The binder covered a patch of β-strands and a short connecting loop on a bacterial transcriptional antiterminator. The strands offered several hydrophobic side chains alongside an arginine and a glutamate, and the loop carried another glutamate next to a glycine.

Target sequence: MDSYRPIACDLHDYLEIACLYRYRLLLELEDGVRFEAEARTTHTRAVRPGGGKEEYLEVAVEGATLLLRLDRLLAITALTEAALFGRIRLREEACSRASGMPSSHLGN

Starting binder, an antibody Fv: VH: QVQLVQSGAEVKKPGASVKVSCKAFGYTFTNSSIHWVRQAPGQGLEWVGWIIIFNGMTNYAQKFQGRVTMTRDTSISTAYMELSRLRSDDTAVYYCARHDLVRRITSIWGQGTMVTVSS VL: DIQMTQSPSSVSASVGDRVTIACRASESVGNKLNWYQQRPGKAPQLLIYAATNLGSGVPSRFSGSGSGTDFTLTINSLQPEDFATYYCQQTLASRRTFGGGTKLEIK

All structures and binding effects were computed with a model, and none was measured. Binder residues are marked heavy or light, and all others belong to the target. Numbering runs sequentially along each chain and follows no antibody scheme. Each step was made on the best design so far, called the parent.

Step 1 combined heavy I52W and heavy M57L, both in CDR-H2. The isoleucine had rested against target V61 and E62, while the methionine only grazed A64, T65 and L66. Swapping in the pair left a much weaker predicted binder, and the starting design stayed the parent. The variant could not be placed reliably on the target, so its contacts were unknown. Tryptophan may have been too bulky for the space beside the loop, but the two replacements could not be judged separately.

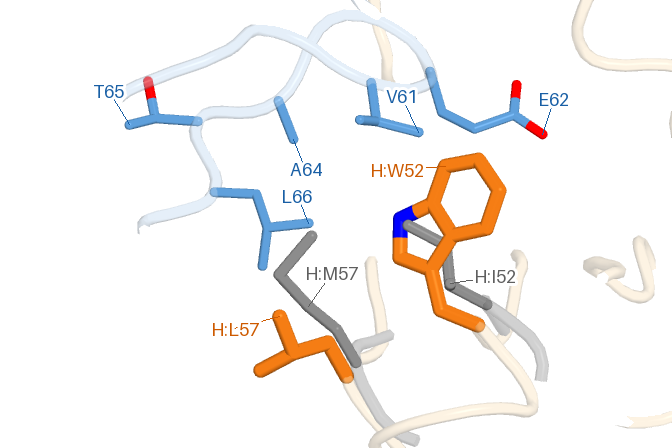
Heavy I52W and M57L overlaid on the parent's pose near target V61, E62, A64, T65 and L66, with old side chains gray, new ones orange and target residues blue. Dashes in these pictures mark polar contacts in a single prediction; the description keeps to bonds found in a majority of the models.

Step 2 made heavy I52Y alone, replacing the same isoleucine against target V61 and E62. This amounted to a large downgrade in predicted binding. Again no dependable pose emerged. With heavy M57 untouched, an aromatic ring at heavy 52 was enough to cause the loss, which suggested that the site suited the compact, aliphatic shape of isoleucine.

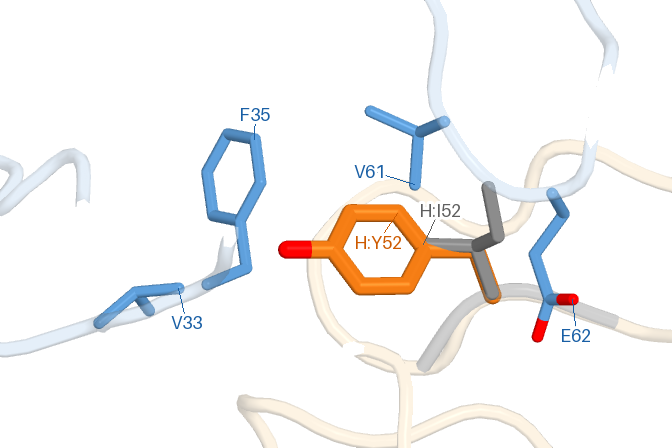
Heavy I52Y overlaid on the parent's pose, with target V33, F35, V61 and E62.

Step 3 was heavy V102N in CDR-H3, where the valine had leaned on target R34. For this variant, the interface was predicted to bind worse, and the valine was retained. The asparagine made no lasting contact with the target. Arginine has a hydrocarbon stem beneath its charged tip, and a nonpolar valine probably lay against it more readily than an amide that prefers water.

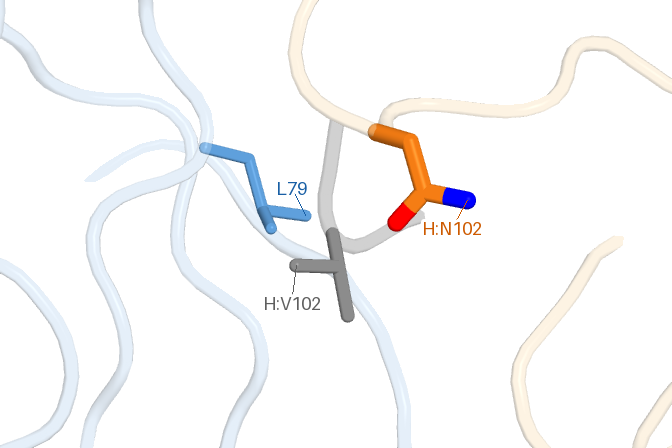
Heavy V102N, with the parent overlaid on the variant's pose and target L79 drawn.

Step 4 was light S94A in CDR-L3, where the serine had sat against target G63 and A64. The consequence was strengthened binding in the model, and the variant became the parent. The alanine lay against A64. The serine had made no hydrogen bond to the target, so removing its hydroxyl may have spared the cost of partly burying a polar group while keeping the side chain small.

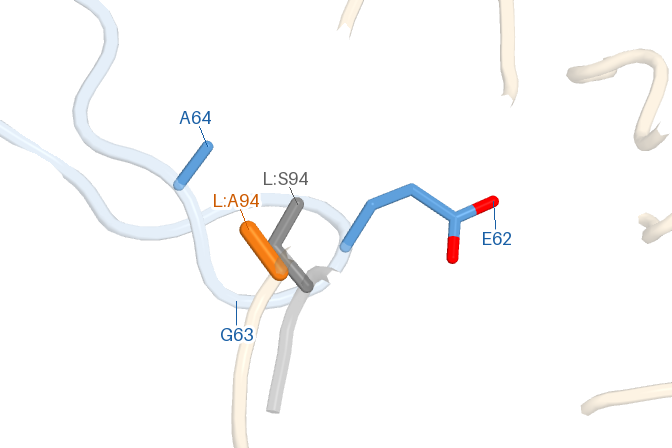
Light S94A beside target E62, G63 and A64.

Step 5 was heavy L101A in CDR-H3. The leucine side chain had pressed on target F35 and E62, and its backbone had hydrogen-bonded to the backbone of E36. Built from the new parent, this variant was by far the weaker predicted binder and was dropped. Its position on the target was uncertain. Alanine can make the same backbone bond, so the likelier cause was the loss of the leucine's hydrophobic bulk against F35.

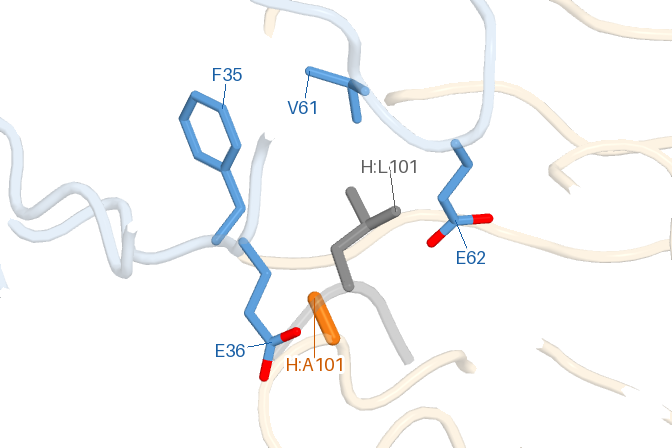
Heavy L101A with target F35, E36, V61 and E62.

Step 6 was light G30S, at a CDR-L1 glycine that had no regular contact with the target. The modelled interaction kept about the strength of the parent's, and the replacement was not carried forward. The serine did not engage the target either, so the position probably lay too far from the interface for a small side chain to matter.

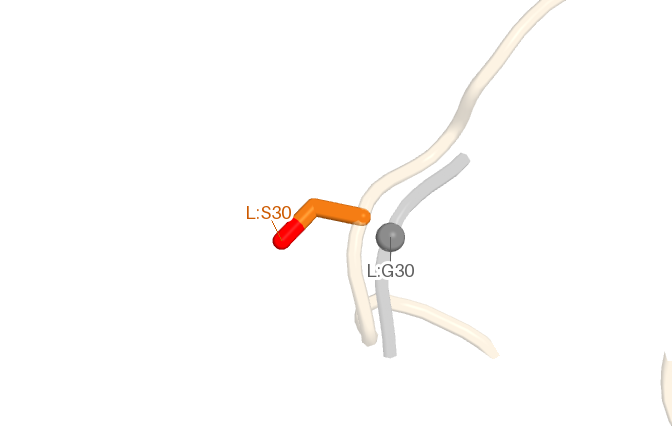
Light G30S, with no target residue near enough to be drawn.

Step 7 paired heavy T30W in CDR-H1 with heavy L101H. The threonine had only brushed target V33, whereas the leucine had contacted F35 and E62 and shared a backbone hydrogen bond with E36. Swapping in both left the binder far weaker in the prediction, and neither was kept. No trustworthy pose was obtained. A flat, polar histidine could have been a poor substitute for leucine, in line with step 5, although the large tryptophan may also have contributed.

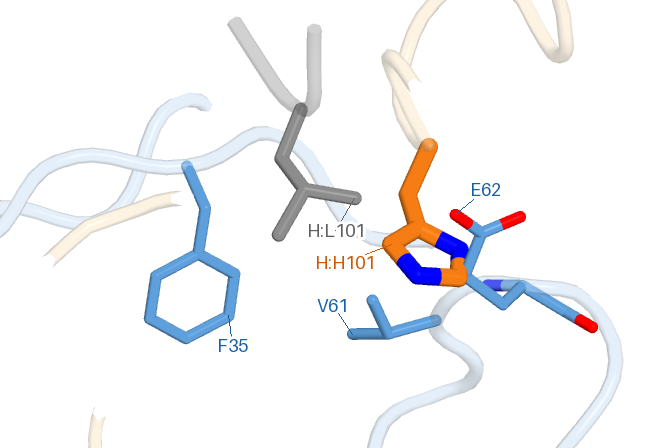
Heavy L101H overlaid on the parent's pose, with target F35, V61 and E62.

Step 8 was heavy W50Y in CDR-H2, where the tryptophan had covered target E62 and A64. It counted as a roughly neutral replacement for predicted binding, so the parent kept its tryptophan. The tyrosine still lay against E62 and added a hydrogen bond to that residue's backbone, but the contact with A64 was gone. The new polar bond plausibly made up for the smaller ring.

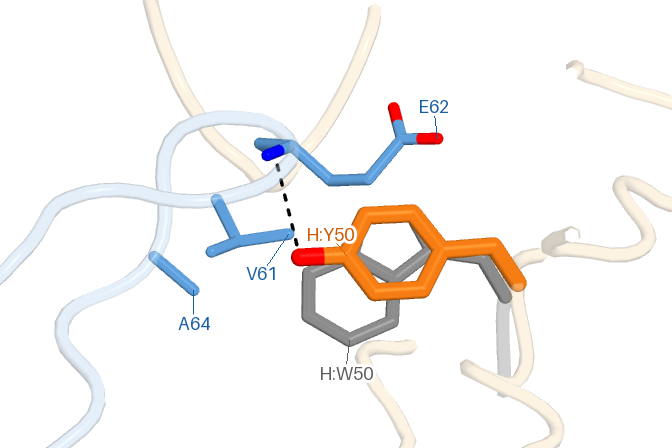
Heavy W50Y beside target V61, E62 and A64.

Step 9 joined heavy N31Q in CDR-H1 with heavy R104L in CDR-H3. The asparagine had hydrogen-bonded to the backbone of target R34, and the arginine had made only glancing contact with E36. For this variant, the computed interface bound better, and both replacements passed into the parent. The glutamine kept the hydrogen bond and also lay against R34, while the leucine had no consistent target contact in this structure. Glutamine's extra methylene may have improved the fit along the strand, but neither replacement was tested alone, so the gain belonged to the pair.

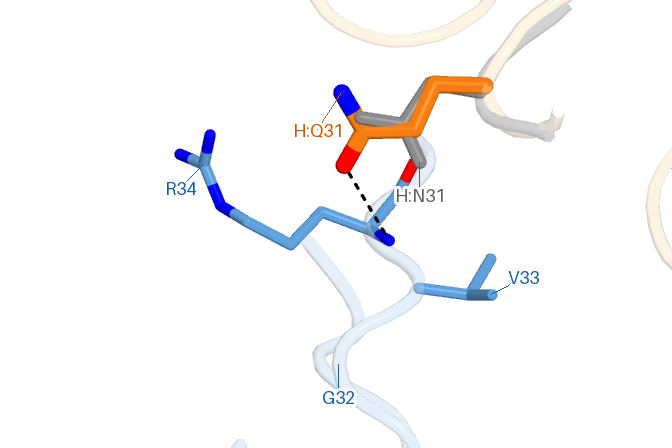
Heavy N31Q with target G32, V33 and R34.

Step 10 combined heavy V102E and light A94M. In the parent, the valine had touched target R34 and the alanine had sat against G63 and A64. The consequence was greatly weakened predicted binding, and the parent stood. The model gave no reliable arrangement of the complex. A glutamate near an arginine might look like a ready salt bridge, but nothing showed that one formed. Losing the valine's nonpolar contact, crowding the target loop with a long methionine, or both could have been responsible.

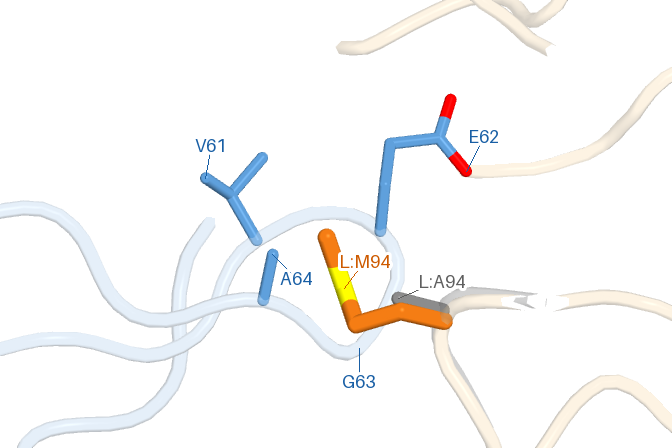
Light A94M overlaid on the parent's pose, with target V61, E62, G63 and A64.

Step 11 made heavy H35Y in CDR-H1 together with light A94T. The histidine had hydrogen-bonded to target E62, and the alanine had rested on G63 and A64. Compared with the parent it was built from, the variant was a much weaker predicted binder and was set aside. The tyrosine touched and hydrogen-bonded to E62, and the threonine bonded to the backbone of G63. However, the pose shifted: heavy H99 lost both its hydrogen bond and its packing with E62, and heavy F54 came away from target L29. One or both larger side chains probably pushed the binder out of position, gaining local bonds at the expense of contacts elsewhere.

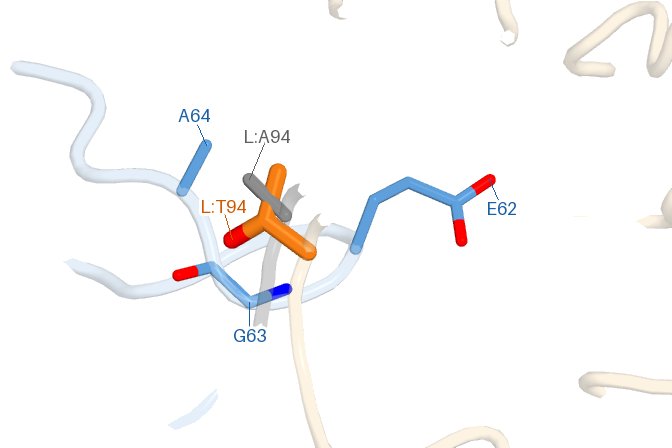
Light A94T beside target E62, G63 and A64.

Step 12 paired heavy S33K in CDR-H1 with heavy V102A. The serine had nestled against target E62 and hydrogen-bonded to it, and the valine had leaned on R34. The predicted interaction lost a great deal of strength against the parent, and the pair was discarded. No contacts could be assigned with confidence. Lysine complements glutamate in charge, but may have been too long for a space that held serine. Trimming the valine could have added to the loss.

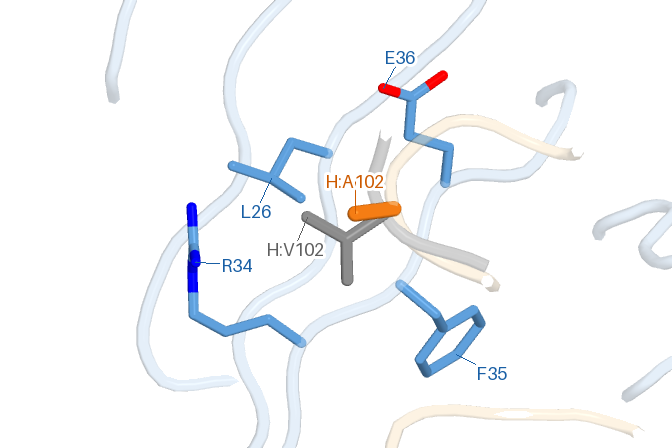
Heavy V102A overlaid on the parent's pose, with target L26, R34, F35 and E36.

Step 13 was light R96F in CDR-L3. The arginine had lain against target E62, forming a salt bridge with its side chain and a hydrogen bond with its backbone. Swapping in phenylalanine left a far weaker binder in the model, so the arginine stayed. The variant had no well-defined pose. Phenylalanine offers neither a positive charge nor a side-chain hydrogen-bond donor, and it likely left the glutamate's charge poorly compensated within the interface.

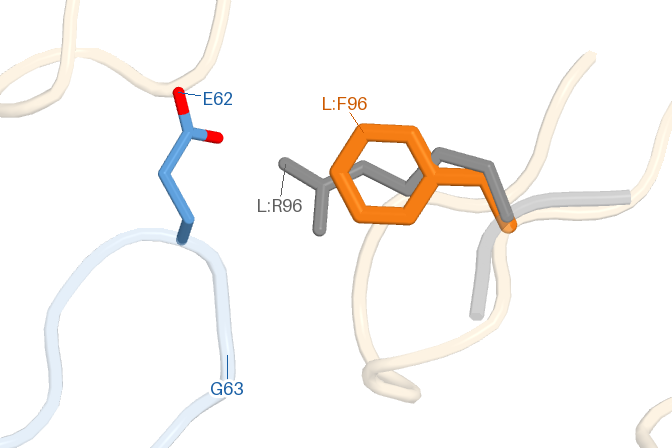
Light R96F overlaid on the parent's pose, with target E62 and G63.

Step 14 was heavy N55A in CDR-H2, where the asparagine had just reached target L66. This was an upgrade to predicted binding, and the variant became the parent. The alanine touched L66 just as lightly, so the contacts did not explain the gain. One possibility was that a small nonpolar residue sat more comfortably beside heavy F54 and the hydrophobic target surface beneath it.

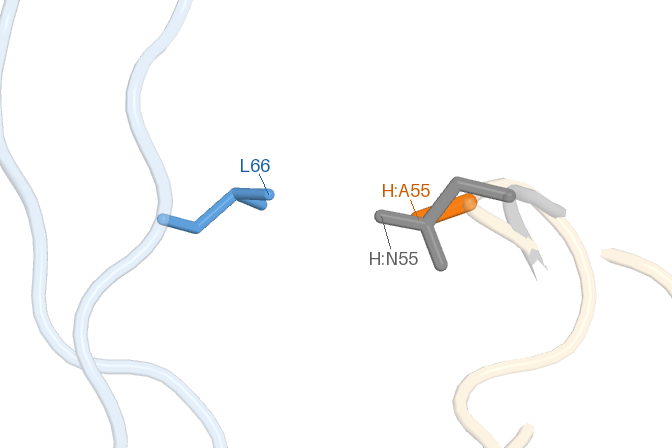
Heavy N55A near target L66.

Step 15 was light T91Y in CDR-L3, at a threonine with no persistent target contact. For this variant, the interface was predicted to bind about the same, and the parent was unchanged. The tyrosine found no stable partner on the target either. Heavy S33 no longer packed against E62, a change that apparently cost little.

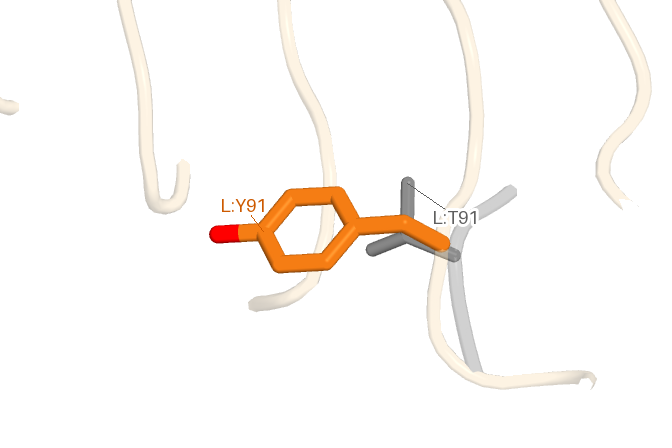
Light T91Y, with no target residue within drawing range.

Step 16 was heavy I52N, at the isoleucine that had rested on target V61 and E62. The consequence was sharply weakened binding in the prediction, and the isoleucine was kept. The complex could not be modelled with confidence. Asparagine is close to isoleucine in size but polar, so excess bulk could not account for every loss here. Together with the aromatic replacements, it suggested that the position needed both a compact shape and a hydrophobic surface.

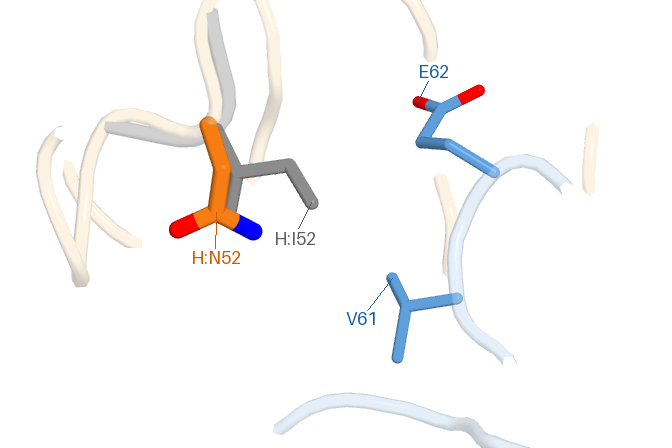
Heavy I52N overlaid on the parent's pose, with target V61 and E62.

Step 17 was heavy H99D in CDR-H3, where the histidine had touched target E62 and hydrogen-bonded to it. Built from the parent, the variant was the weaker predicted binder and was not kept. The aspartate put a negative charge close to E62. Elsewhere, heavy R103 gained contact with target E36, including a backbone hydrogen bond, but also came near the like-charged target R24. Exchanging a hydrogen bond for charge repulsion probably outweighed the added contacts.

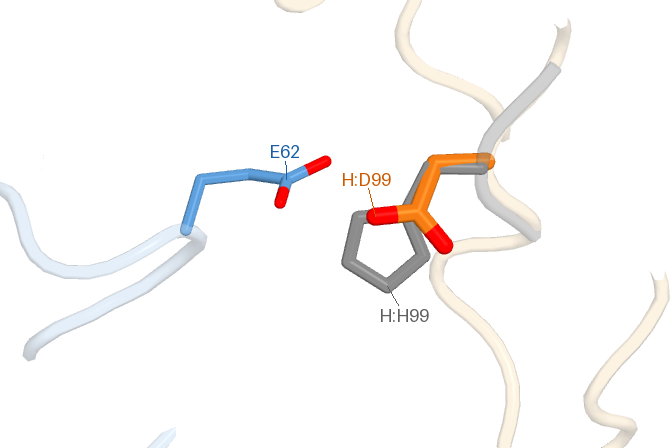
Heavy H99D beside target E62.

The best design overall was the one made in step 14, carrying heavy N31Q, heavy N55A, heavy R104L and light S94A. It was predicted to bind far better than the starting design, and its interface was modelled with confidence. In that structure, heavy Q31 lay against both target V33 and R34, heavy M57 against L66, and heavy L104 against E36.

Final sequence: VH: QVQLVQSGAEVKKPGASVKVSCKAFGYTFTQSSIHWVRQAPGQGLEWVGWIIIFAGMTNYAQKFQGRVTMTRDTSISTAYMELSRLRSDDTAVYYCARHDLVRLITSIWGQGTMVTVSS VL: DIQMTQSPSSVSASVGDRVTIACRASESVGNKLNWYQQRPGKAPQLLIYAATNLGSGVPSRFSGSGSGTDFTLTINSLQPEDFATYYCQQTLAARRTFGGGTKLEIK

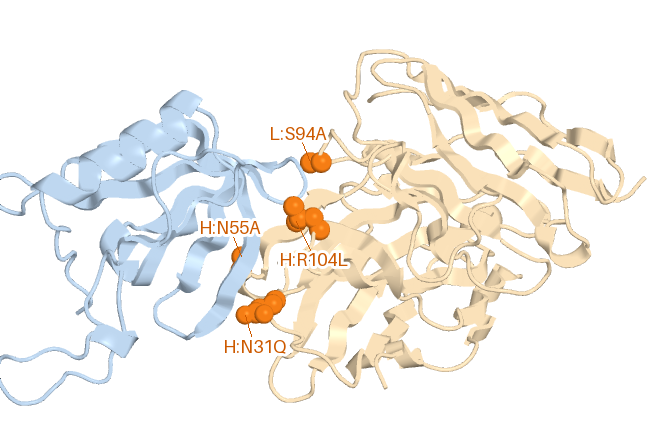
The whole final complex, with the target pale blue, the binder pale orange and the side chains that differ from the start shown as orange spheres.

Taken together, the predictions favored a binder that surrounded target E62 with a positive charge and hydrogen-bond partners: arginine at light 96, histidine at heavy 99 and, less directly tested, a small serine at heavy 33. Around that polar centre they favored aliphatic side chains, with isoleucine at heavy 52 against target V61, leucine at heavy 101 against F35 and valine at heavy 102 against R34. Heavy F54 covered target L29, V33, F35 and L66 but was never varied, and heavy 50 accepted either tryptophan or tyrosine. At the edges, alanine was preferred at light 94 and heavy 55, as was glutamine at heavy 31 in combination with leucine at heavy 104.

The predictions disfavored an acidic residue next to target E62, removal of its salt bridge, aromatic or polar residues at heavy 52, a shortened side chain at heavy 101 and a polar one at heavy 102. Larger residues at heavy 33, heavy 35 and light 94 also appeared in variants predicted to bind much more weakly, though only alongside a second replacement, so crowding the target loop remained a likely hazard rather than an isolated one.